The target is an antitoxin Xre/MbcA/ParS-like toxin-binding domain-containing protein from Alteromonadaceae.

Target sequence: MTNEIDTSTALKLGINILNKWKCTNTQIATILGFCDDTFQNFYGDAKCPTLTTEQLERLSYIVNIHAALNTRFSNSENVYGFMSMENRNEFFNGRTPLSVIYEESSSIHSLRAVCRRIEGMSDR

Starting minibinder sequence: MDLERLERLAERLAARAASEDPDSFDDDDVDDDDAEFLYRVFSESPLGSGSAEMEAYWRIEDALSDGPYARIMRRGRRLREARR

A model of the two together, with the target as the first chain:
Amino acid sequence: MTNEIDTSTALKLGINILNKWKCTNTQIATILGFCDDTFQNFYGDAKCPTLTTEQLERLSYIVNIHAALNTRFSNSENVYGFMSMENRNEFFNGRTPLSVIYEESSSIHSLRAVCRRIEGMSDR
Amino acid sequence: MDLERLERLAERLAARAASEDPDSFDDDDVDDDDAEFLYRVFSESPLGSGSAEMEAYWRIEDALSDGPYARIMRRGRRLREARR
């Protein structure tokens, strides 16, 4: 419970990133591991839900993906749009990074794999 | 955007990566004009979803691996900033 303030900030950041990736509320809930649309109360509410360890891990992957893209592109259209660009790289195999995250039933394994692939691209 | 230039670079870099250790990649393998060009196209310019430019991006990124790609993009960035 000592991290409740950090959790609220991280959750708002993750939801904002997903919105800028043009995810629907249903996609956001699926990706972050929420059962329904109750996460919408976090946009402006002071009350932050208690997140499971898995939900926190999923959130960290979203934030880390964004951070990696932000180091690679100076154009914000590329930073946020990359997740919706079809990719013929062997890992993505013609899919968009977002579709790999979502279409794999939002498996934490798929989210982690996309995060690691994109982090492997980053420079500092 | 010079798609033909991108595709030739991707082919050249892929051929070189197949025959050499990516960590031994020499700065001379990508000259300053090409480094500046790659930074302009891949970082500064909007990439289109499903475009040939995006496909070339992935081919070049795969061919160079993380270290050489990052070094080339940093060099290209410096050259672009010097022009501002």
């Amino acid at each position: 419970m000592t991290n409740e303030i950090d959790t609220s900030t991280a959750l708002k950041l993750g939801i904002n990133i997903l919105n800028k990736w043009k995810c629907t509320n249903t996609q956001i809930a699926t990706i972050l591991g929420f059962c329904d649309d109750t996460f919408q109360n976090f946009y402006g509410d002071a009350k932050c839900p208690t997140l499971t360890t898995e939900q926190l891990e999923r959130l960290s992957y979203i934030v880390n993906i964004h951070a990696a893209l932000n180091t690679r592109f100076s154009n914000s259209e590329n930073v946020y749009g990359f997740m919706s660009m079809e990719n013929r790289n062997e890992f993505f195999n013609g899919r968009t990074p977002l579709s790999v995250i979502y279409e794999e039933s939002s498996s934490i394994h798929s989210l982690r794999a996309v995060c690691r692939r994109i982090e492997g691209m980053s420079d500092r | 955007m010079d798609l033909e230039r991108l595709e030739r670079l991707a082919e050249r870099l892929a051929a070189r990566a197949a025959s050499e250790d990516p960590d031994s990649f020499d700065d001379d393998d990508v000259d300053d004009d090409d480094a500046e060009f790659l930074y302009r196209v891949f970082s500064e310019s909007p990439l289109g979803s499903g475009s040939a430019e995006m496909e070339a991006y992935w081919r070049i990124e795969d061919a160079l691996s993380d270290g050489p790609y990052a070094r080339i993009m940093r060099r290209g960035r410096r050259l672009r900033e010097a022009r501002r």

Every structure and binding outcome here comes from computation, not experiment.

Q: Round 1 makes p.Leu47Ile in a binder loop. The starting design, the first incumbent, has no reliable pose on the target, so its contacts are unknown. Is the variant likely to gain or lose affinity?

A: It is predicted to lose affinity. Isoleucine moves the side-chain branch closer to the backbone, but the pose remains uncertain, so no contact explains the loss.

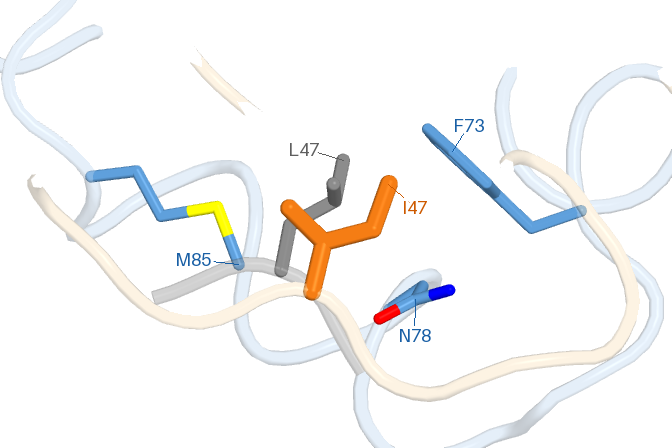
Binder mutation p.Leu47Ile, with the old side chain gray, the new one orange, and target Phe73, Asn78 and Met85 blue. The close-ups each come from a single predicted structure, whose polar contacts are dashed; the discussion ignores those that don't recur across predictions.

Q: Could you tell me whether round 2's p.Tyr69His, in helix 4 of the still unplaced binder, improves affinity?

A: No, predicted affinity is about steady. The smaller, more polar ring brings no dependable pose, and the incumbent stays.

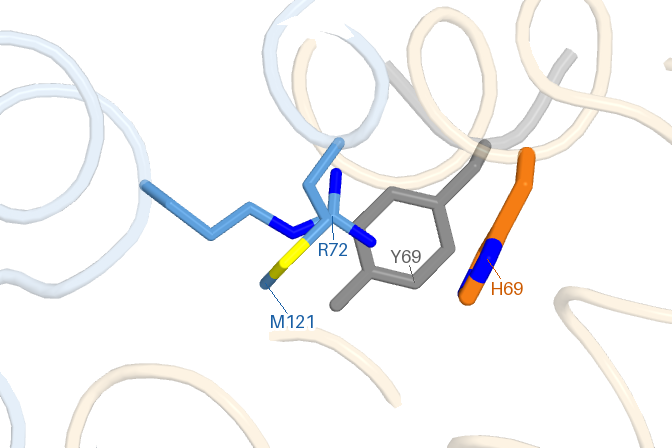
Binder mutation p.Tyr69His, with target Arg72 and Met121.

Q: Round 3 replaces two binder aromatics whose partners are unknown, with p.Phe42Tyr in helix 2 and p.Trp58Arg in helix 3. Keep or toss?

A: Toss; predicted binding worsens. The pair adds a hydroxyl and a positive charge, but with placement unresolved, the cause is unclear.

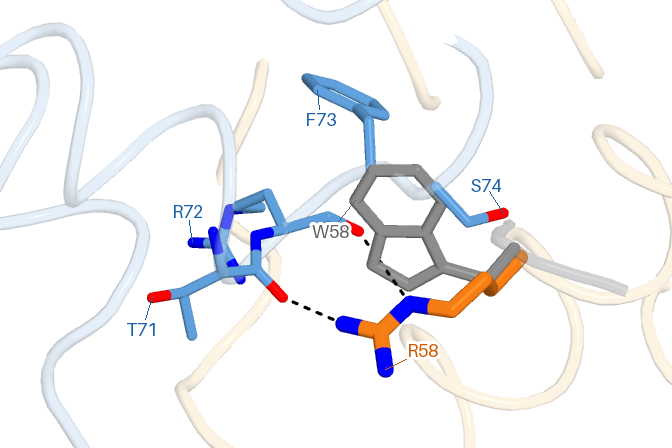
Binder mutation p.Trp58Arg, with the old binder overlaid on the new pose beside target Thr71, Arg72, Phe73 and Ser74.

Q: Round 4 pairs p.Ser43Trp in binder helix 2 with p.Asp62Ser in helix 3, again at sites without assignable contacts. Should affinity rise or fall?

A: It is expected to fall. Adding a bulky ring and removing a charge yields no trustworthy interface to interpret.

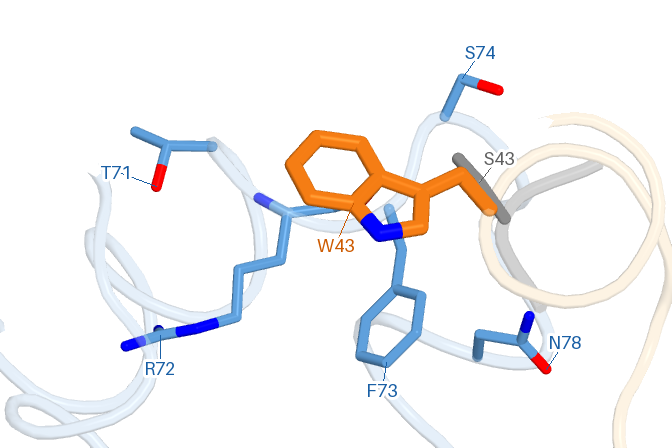
Binder mutation p.Ser43Trp, with target Thr71, Arg72, Phe73, Ser74 and Asn78.

Q: Round 5 returns to the binder's loop leucine, its partners still unknown, with p.Leu47Glu. Does affinity improve?

A: No, computed affinity drops. An acid replaces a hydrophobic side chain, but without a settled pose there is no structural explanation.

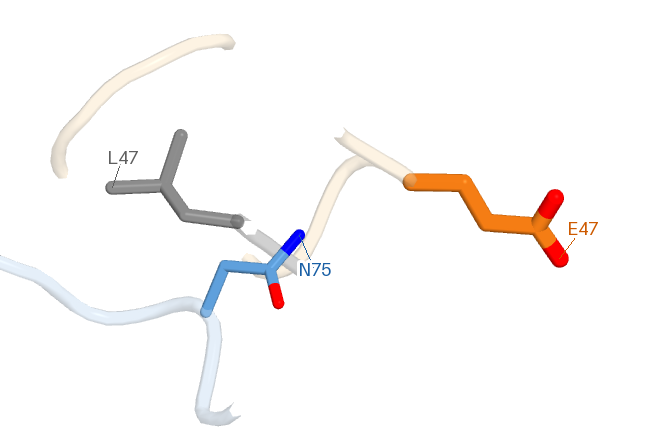
Binder mutation p.Leu47Glu, with the old binder overlaid on the new pose beside target Asn75.

Q: Round 6 gives the unplaced incumbent p.Phe42Leu in helix 2 and p.Ala70Lys in helix 4. Keep or toss, binding-wise?

A: Keep; predicted binding improves greatly, and both mutations enter the incumbent. A credible pose appears, although binder Leu42 only grazes target Phe73 and Asn78, and binder Lys70 sits near the like charge of target Arg72. Those contacts hardly explain the gain. The pair may let other residues settle against the target, but neither mutation can be credited separately.

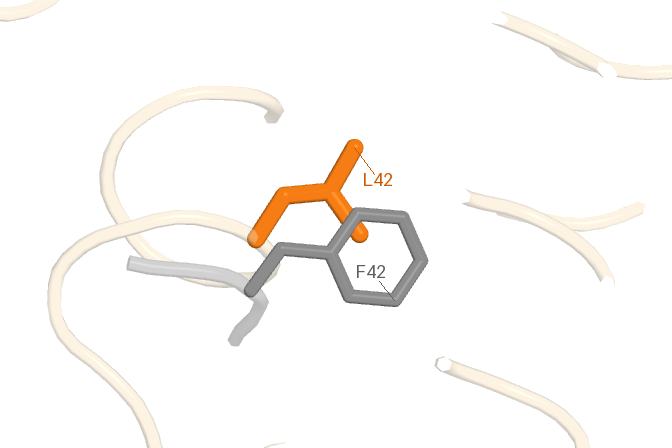
Binder mutation p.Phe42Leu, with no target residue near enough to draw.

Q: Round 7 combines p.Leu42Met and p.Trp58Phe. Binder Leu42 brushes target Phe73 and Asn78, while Trp58 rests against target Phe82, Asn89, Phe92 and Arg117 and hydrogen-bonds to target Asn87. Is a gain or a loss likelier?

A: A large loss of affinity is predicted, and the pose becomes unreliable. Phenylalanine is smaller than tryptophan and lacks its hydrogen-bonding NH, which could matter, though Met42 may also contribute.

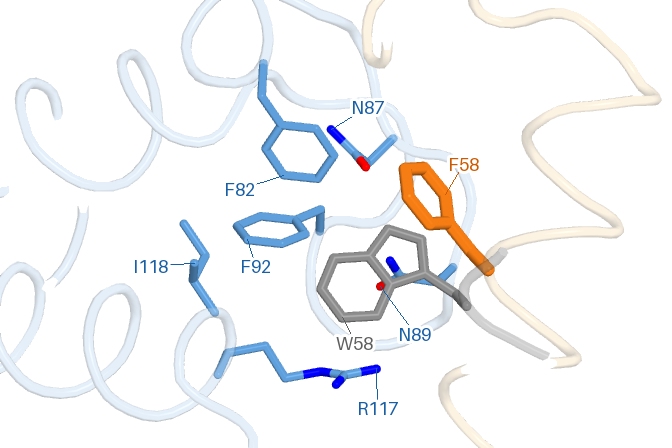
Binder mutation p.Trp58Phe, overlaid on the earlier pose, with target Phe82, Asn87, Asn89, Phe92, Arg117 and Ile118.

Q: Round 8 tries p.Leu47Phe with p.Trp58Arg. Binder Leu47 lies against target Phe73 and makes a backbone hydrogen bond to target Asn78; Trp58 covers the patch around target Phe82 and Phe92. Does this improve affinity?

A: No, modelled affinity drops sharply, and no dependable pose remains. Arginine plausibly suits an aromatic patch beside the target's positive Arg117 poorly, but this round cannot separate the mutations.

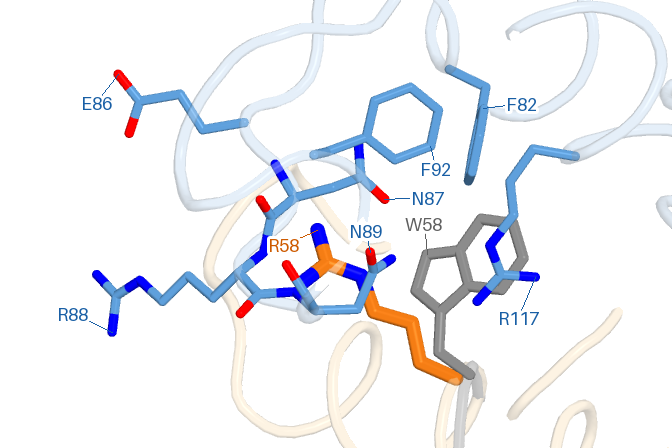
Binder mutation p.Trp58Arg, overlaid on the earlier pose, with target residues including Phe82, Asn87, Phe92 and Arg117.

Q: Round 9 makes p.Met54Gln in binder helix 3, where methionine nestles against target Phe82, Met85 and Asn87. Keep or toss?

A: Toss; predicted binding is much worse, and the binder's placement becomes uncertain. Glutamine is similar in length but polar, suggesting that this incumbent relies on methionine's hydrophobic contact.

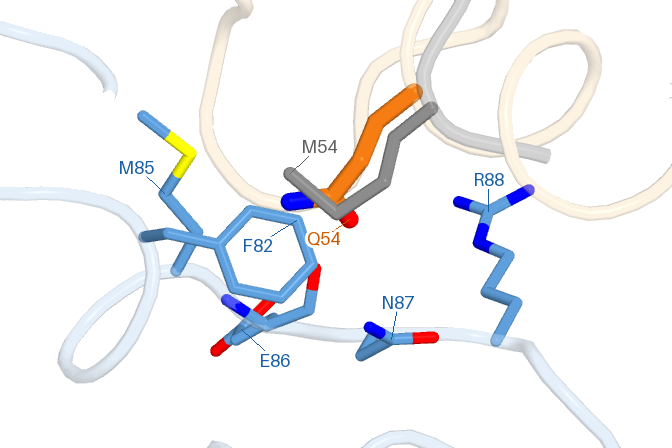
Binder mutation p.Met54Gln, with target Phe82, Met85, Glu86, Asn87 and Arg88.

Q: Round 10 joins p.Glu44Asn in binder helix 2 with p.Met54Tyr. Glu44 makes a backbone hydrogen bond to target Asn75, and Met54 meets target Phe82, Met85 and Asn87. Which way is affinity likely to move?

A: It is predicted to fall steeply. Asn44 retains the backbone bond and adds a hydrogen bond to target Ser74. Tyr54 touches target Met85 and bonds to the backbone of target Glu86, but leaves Phe82. Meanwhile, binder Ser49 and Gly50 lose their hydrogen bonds to the target loop carrying Glu86 and Arg88, which may outweigh the new bonds.

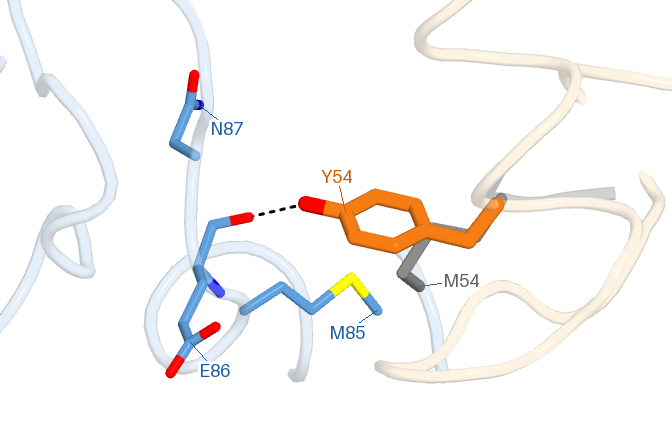
Binder mutation p.Met54Tyr, with the old binder overlaid on the new pose beside target Met85, Glu86 and Asn87.

Q: Round 11 introduces p.Asp62Gln and p.Ser65Leu. Binder Asp62 forms a salt bridge with target Arg117, and Ser65, in a binder loop, skims target Arg124. Would you say affinity improves?

A: No, predicted affinity drops heavily, and the pose is no longer reliable. Neutral glutamine cannot preserve the salt bridge, a plausible cost, although the leucine's share is unknown.

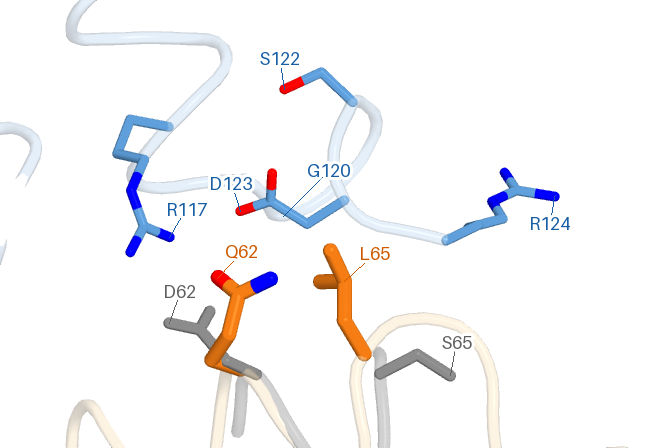
Binder mutations p.Asp62Gln and p.Ser65Leu, overlaid on the earlier pose, with target Arg117, Gly120, Ser122, Asp123 and Arg124.

Q: Round 12 alters binder helix 2 with p.Tyr39Ile and p.Glu44Leu. Tyr39 hydrogen-bonds to target Ser74, and the Glu44 backbone to target Asn75. Keep or toss?

A: Toss; computed binding worsens greatly, with no convincing pose. Isoleucine lacks tyrosine's hydroxyl, and two purely hydrophobic side chains may be a poor match for this polar target loop.

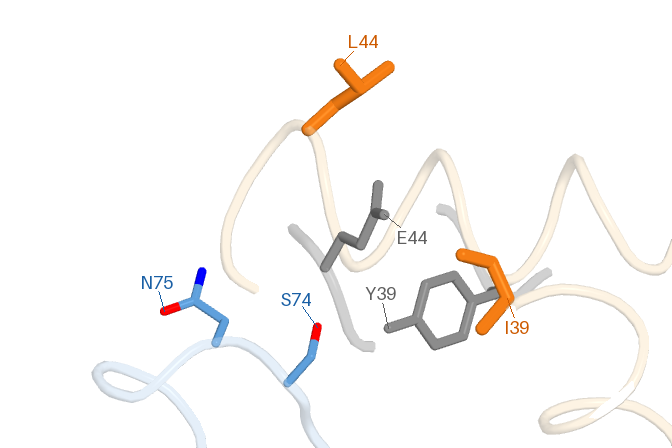
Binder mutations p.Tyr39Ile and p.Glu44Leu, overlaid on the earlier pose, with target Ser74 and Asn75.

Q: Round 13 combines p.Leu47Phe and p.Tyr69Leu. Binder Leu47 contacts target Phe73 and Asn78, while Tyr69 has no consistent target partner. Is the variant likely to gain or lose affinity?

A: It is predicted to lose a great deal. Phe47 presses against target Phe73, Asn78 and Met85 and keeps its backbone bond, while Leu69 just reaches target Arg72. Binder Ser43 and Pro46 gain contacts around target Asn75, and Ser45 loses its backbone bond to target Asn78. These shifts do not readily explain the decline.

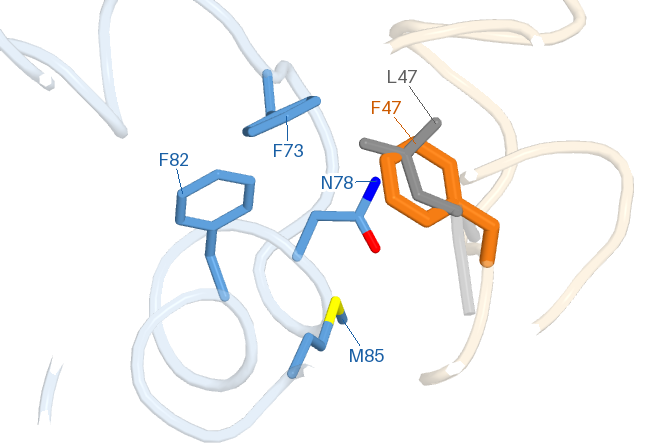
Binder mutation p.Leu47Phe, with target Phe73, Asn78, Phe82 and Met85.

Q: Round 14 trims two binder side chains with p.Leu42Ala and p.Ser49Gly. Leu42 lightly touches target Phe73 and Asn78; loop residue Ser49 sits against target Met85 and hydrogen-bonds to the backbone of target Glu86. Does affinity improve?

A: No, expected affinity drops sharply, and the pose becomes doubtful. Glycine removes a hydroxyl and may loosen the loop, while alanine could leave a packing gap. Either or both could be responsible.

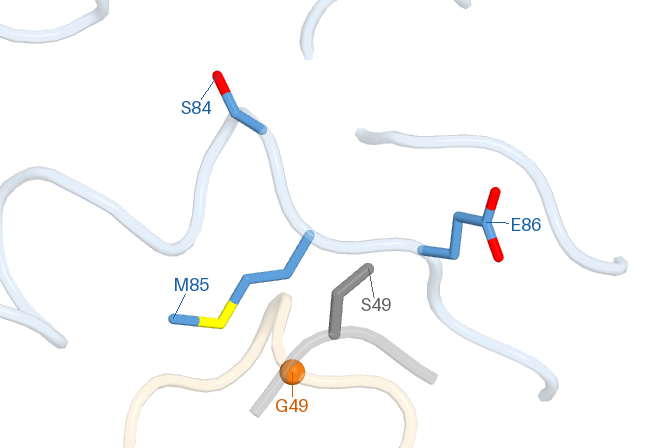
Binder mutation p.Ser49Gly, overlaid on the earlier pose, with target Ser84, Met85 and Glu86.

Q: Round 15 makes p.Leu47Phe alone, replacing the binder leucine that leans on target Phe73 and bonds through its backbone to target Asn78. Keep or toss?

A: Keep; predicted binding improves greatly, and Phe47 joins the incumbent. Its ring fits against target Phe73, Asn78 and Phe82, with the backbone bond intact. Binder Pro46 now meets target Asn75 and Glu77. Binder Ser43 gains a backbone bond to target Asn75, while binder Glu44 and Ser45 lose theirs to target Asn75 and Asn78, respectively.

A broad ring probably fills this aromatic patch better than leucine; isoleucine and glutamate, tried on the starting design, offer no such ring. The result also implicates p.Trp58Arg and p.Tyr69Leu in the losses of rounds 8 and 13, at least alongside Phe47.

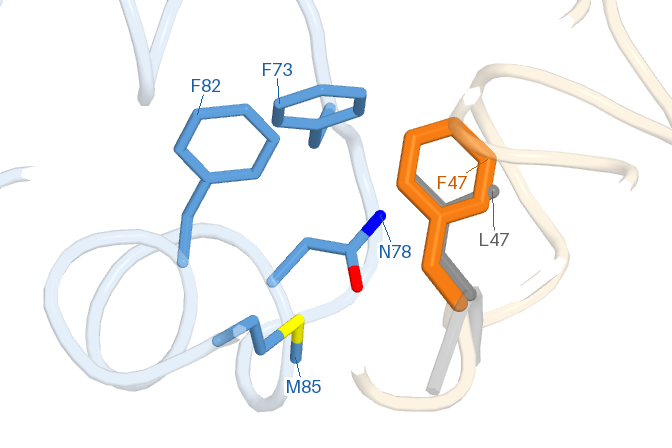
Binder mutation p.Leu47Phe, beside target Phe73, Asn78, Phe82 and Met85.

Q: Round 16 pairs p.Ser45Ala with p.Met54Gln. Binder loop residue Ser45 makes a backbone hydrogen bond to target Asn75, and Met54 lies against target Phe82, Met85 and Asn87. Should affinity rise or fall?

A: It is predicted to fall a long way. Ala45 only grazes target Asn75 and Asn78, and binder Ser43 loses a backbone-to-backbone bond with target Asn75. Gln54 retains target Met85 and bonds to the backbone of target Glu86, but gives up Phe82 and Asn87. Poorer contact at both sites may contribute.

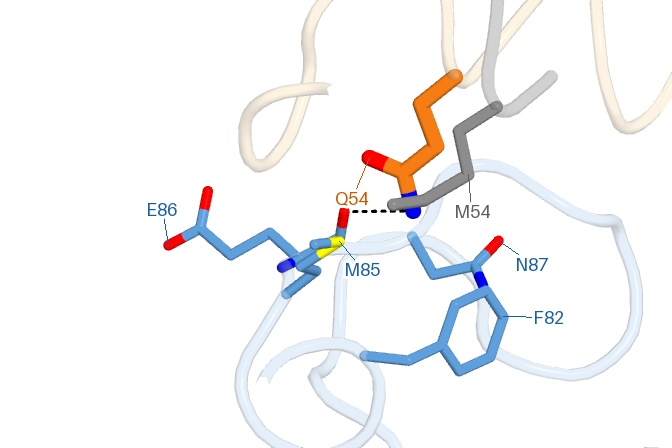
Binder mutation p.Met54Gln, with target Phe82, Met85, Glu86 and Asn87.

Q: Round 17 makes p.Glu53Ala in binder helix 3, where glutamate has no lasting target contact. Could you tell me whether affinity improves?

A: No, computed affinity drops greatly. Ala53 has no regular partner either, while binder Ser45 gains a backbone bond to target Asn78 and Phe47 reaches target Met85. The contacts leave this loss unexplained.

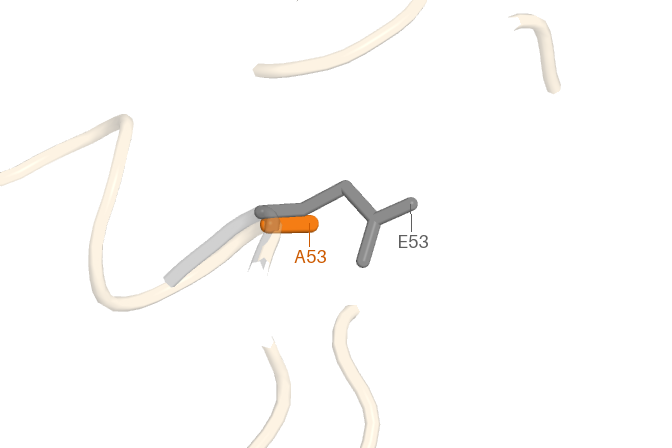
Binder mutation p.Glu53Ala, with no target residue close enough to show.

Q: Round 18 combines p.Phe25Ile and p.Met54Gln. Phe25, in a binder loop, has no persistent target contact, whereas Met54 touches target Phe82, Met85 and Asn87. Keep or toss?

A: Toss; modelled binding is far weaker. Ile25 finds no steady partner. Gln54 hydrogen-bonds to target Asn87 and the backbone of target Glu86, but loses methionine's packing, and binder Tyr57 and Lys70 part from target Arg72. Lost packing may be costly, though an indirect effect of Ile25 remains possible.

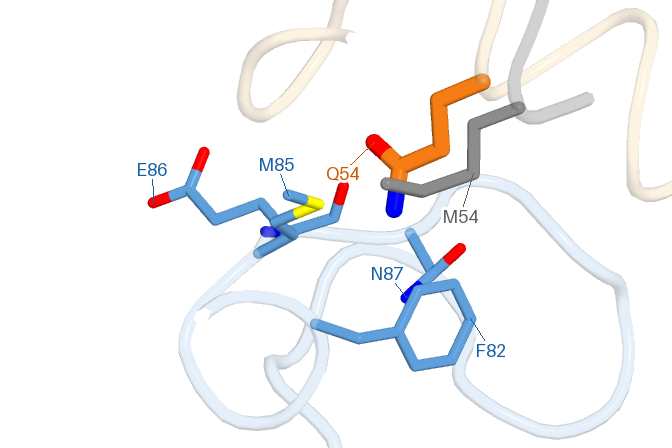
Binder mutation p.Met54Gln, beside target Phe82, Met85, Glu86 and Asn87.

Q: Round 19 places p.Met54Gln and p.Glu61Phe in binder helix 3. Met54 rests on target Phe82, Met85 and Asn87, and Glu61 forms a salt bridge with target Arg72. Is the variant likely to gain or lose affinity?

A: It is predicted to gain affinity, and both mutations enter the incumbent. Gln54 bonds to the backbone of target Glu86 and lies against target Asn87. Phe61 trades the salt bridge for packing against target Arg72 and Gly120. Binder Phe47 reaches target Met85, Tyr57 shifts its packing from target Arg72 to Phe82, and binder Lys70 is no longer near the positive Arg72.

The binder's rings may cover the surface that methionine vacates, with less charge repulsion also helping. Since p.Met54Gln fares poorly elsewhere and p.Glu61Phe is never tried alone, the gain belongs to the pair.

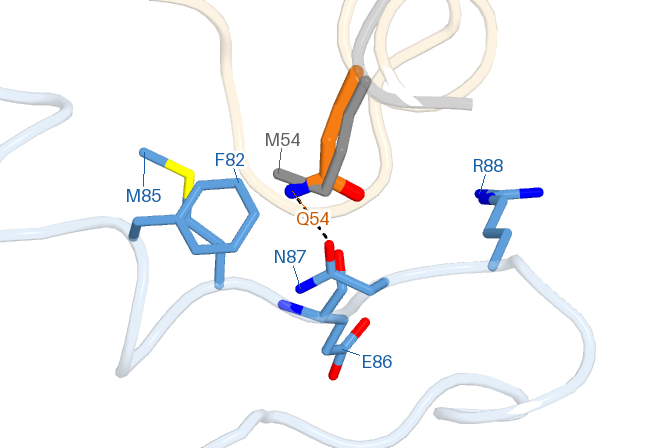
Binder mutation p.Met54Gln, beside target Phe82, Met85, Glu86, Asn87 and Arg88.

The best design overall comes from round 19. It carries p.Phe42Leu, p.Leu47Phe, p.Met54Gln, p.Glu61Phe and p.Ala70Lys, has a confidently modelled interface, and is predicted to bind far better than the start.

Final sequence: MDLERLERLAERLAARAASEDPDSFDDDDVDDDDAEFLYRVLSESPFGSGSAEQEAYWRIFDALSDGPYKRIMRRGRRLREARR

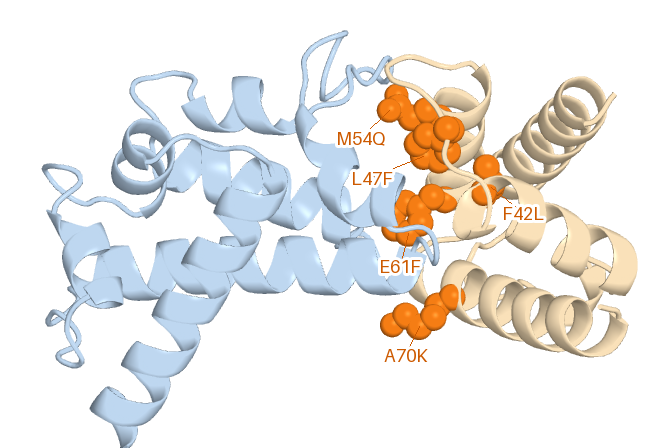
The whole final complex, with the target pale blue, the binder pale orange, and side chains that differ from the start as orange spheres.

Against this target, the predictions favor an aromatic core. Binder Phe47 and Tyr57 cover target Phe73 and Phe82, while binder Trp58 spans target Phe82, Asn89, Phe92 and Arg117 and hydrogen-bonds to target Asn87. At binder position 54 they favor methionine, with glutamine coming out ahead only alongside Phe61.

Around that core, they favor polar anchors. Binder Tyr39 and Ser43 hydrogen-bond around target Ser74, with binder Pro46 packed nearby, and the binder's small Ser49 and Gly50 hold the backbone of target Glu86. The binder's acidic Asp62 and Asp66 pair with target Arg117 and Arg72, respectively, and its Phe61 and Tyr69 rings lie against that same Arg72. Several of these roles rest on modelled contacts or paired mutations alone, and Leu42 and Lys70 are supported only together.

The predictions argue against arginine at binder position 58, leucine at 69, alanine at 53 and glutamine alone at 54. More tentatively, they disfavor shrinking Trp58, putting tyrosine at 54, or stripping the polar groups from binder Tyr39, Ser49 and Asp62.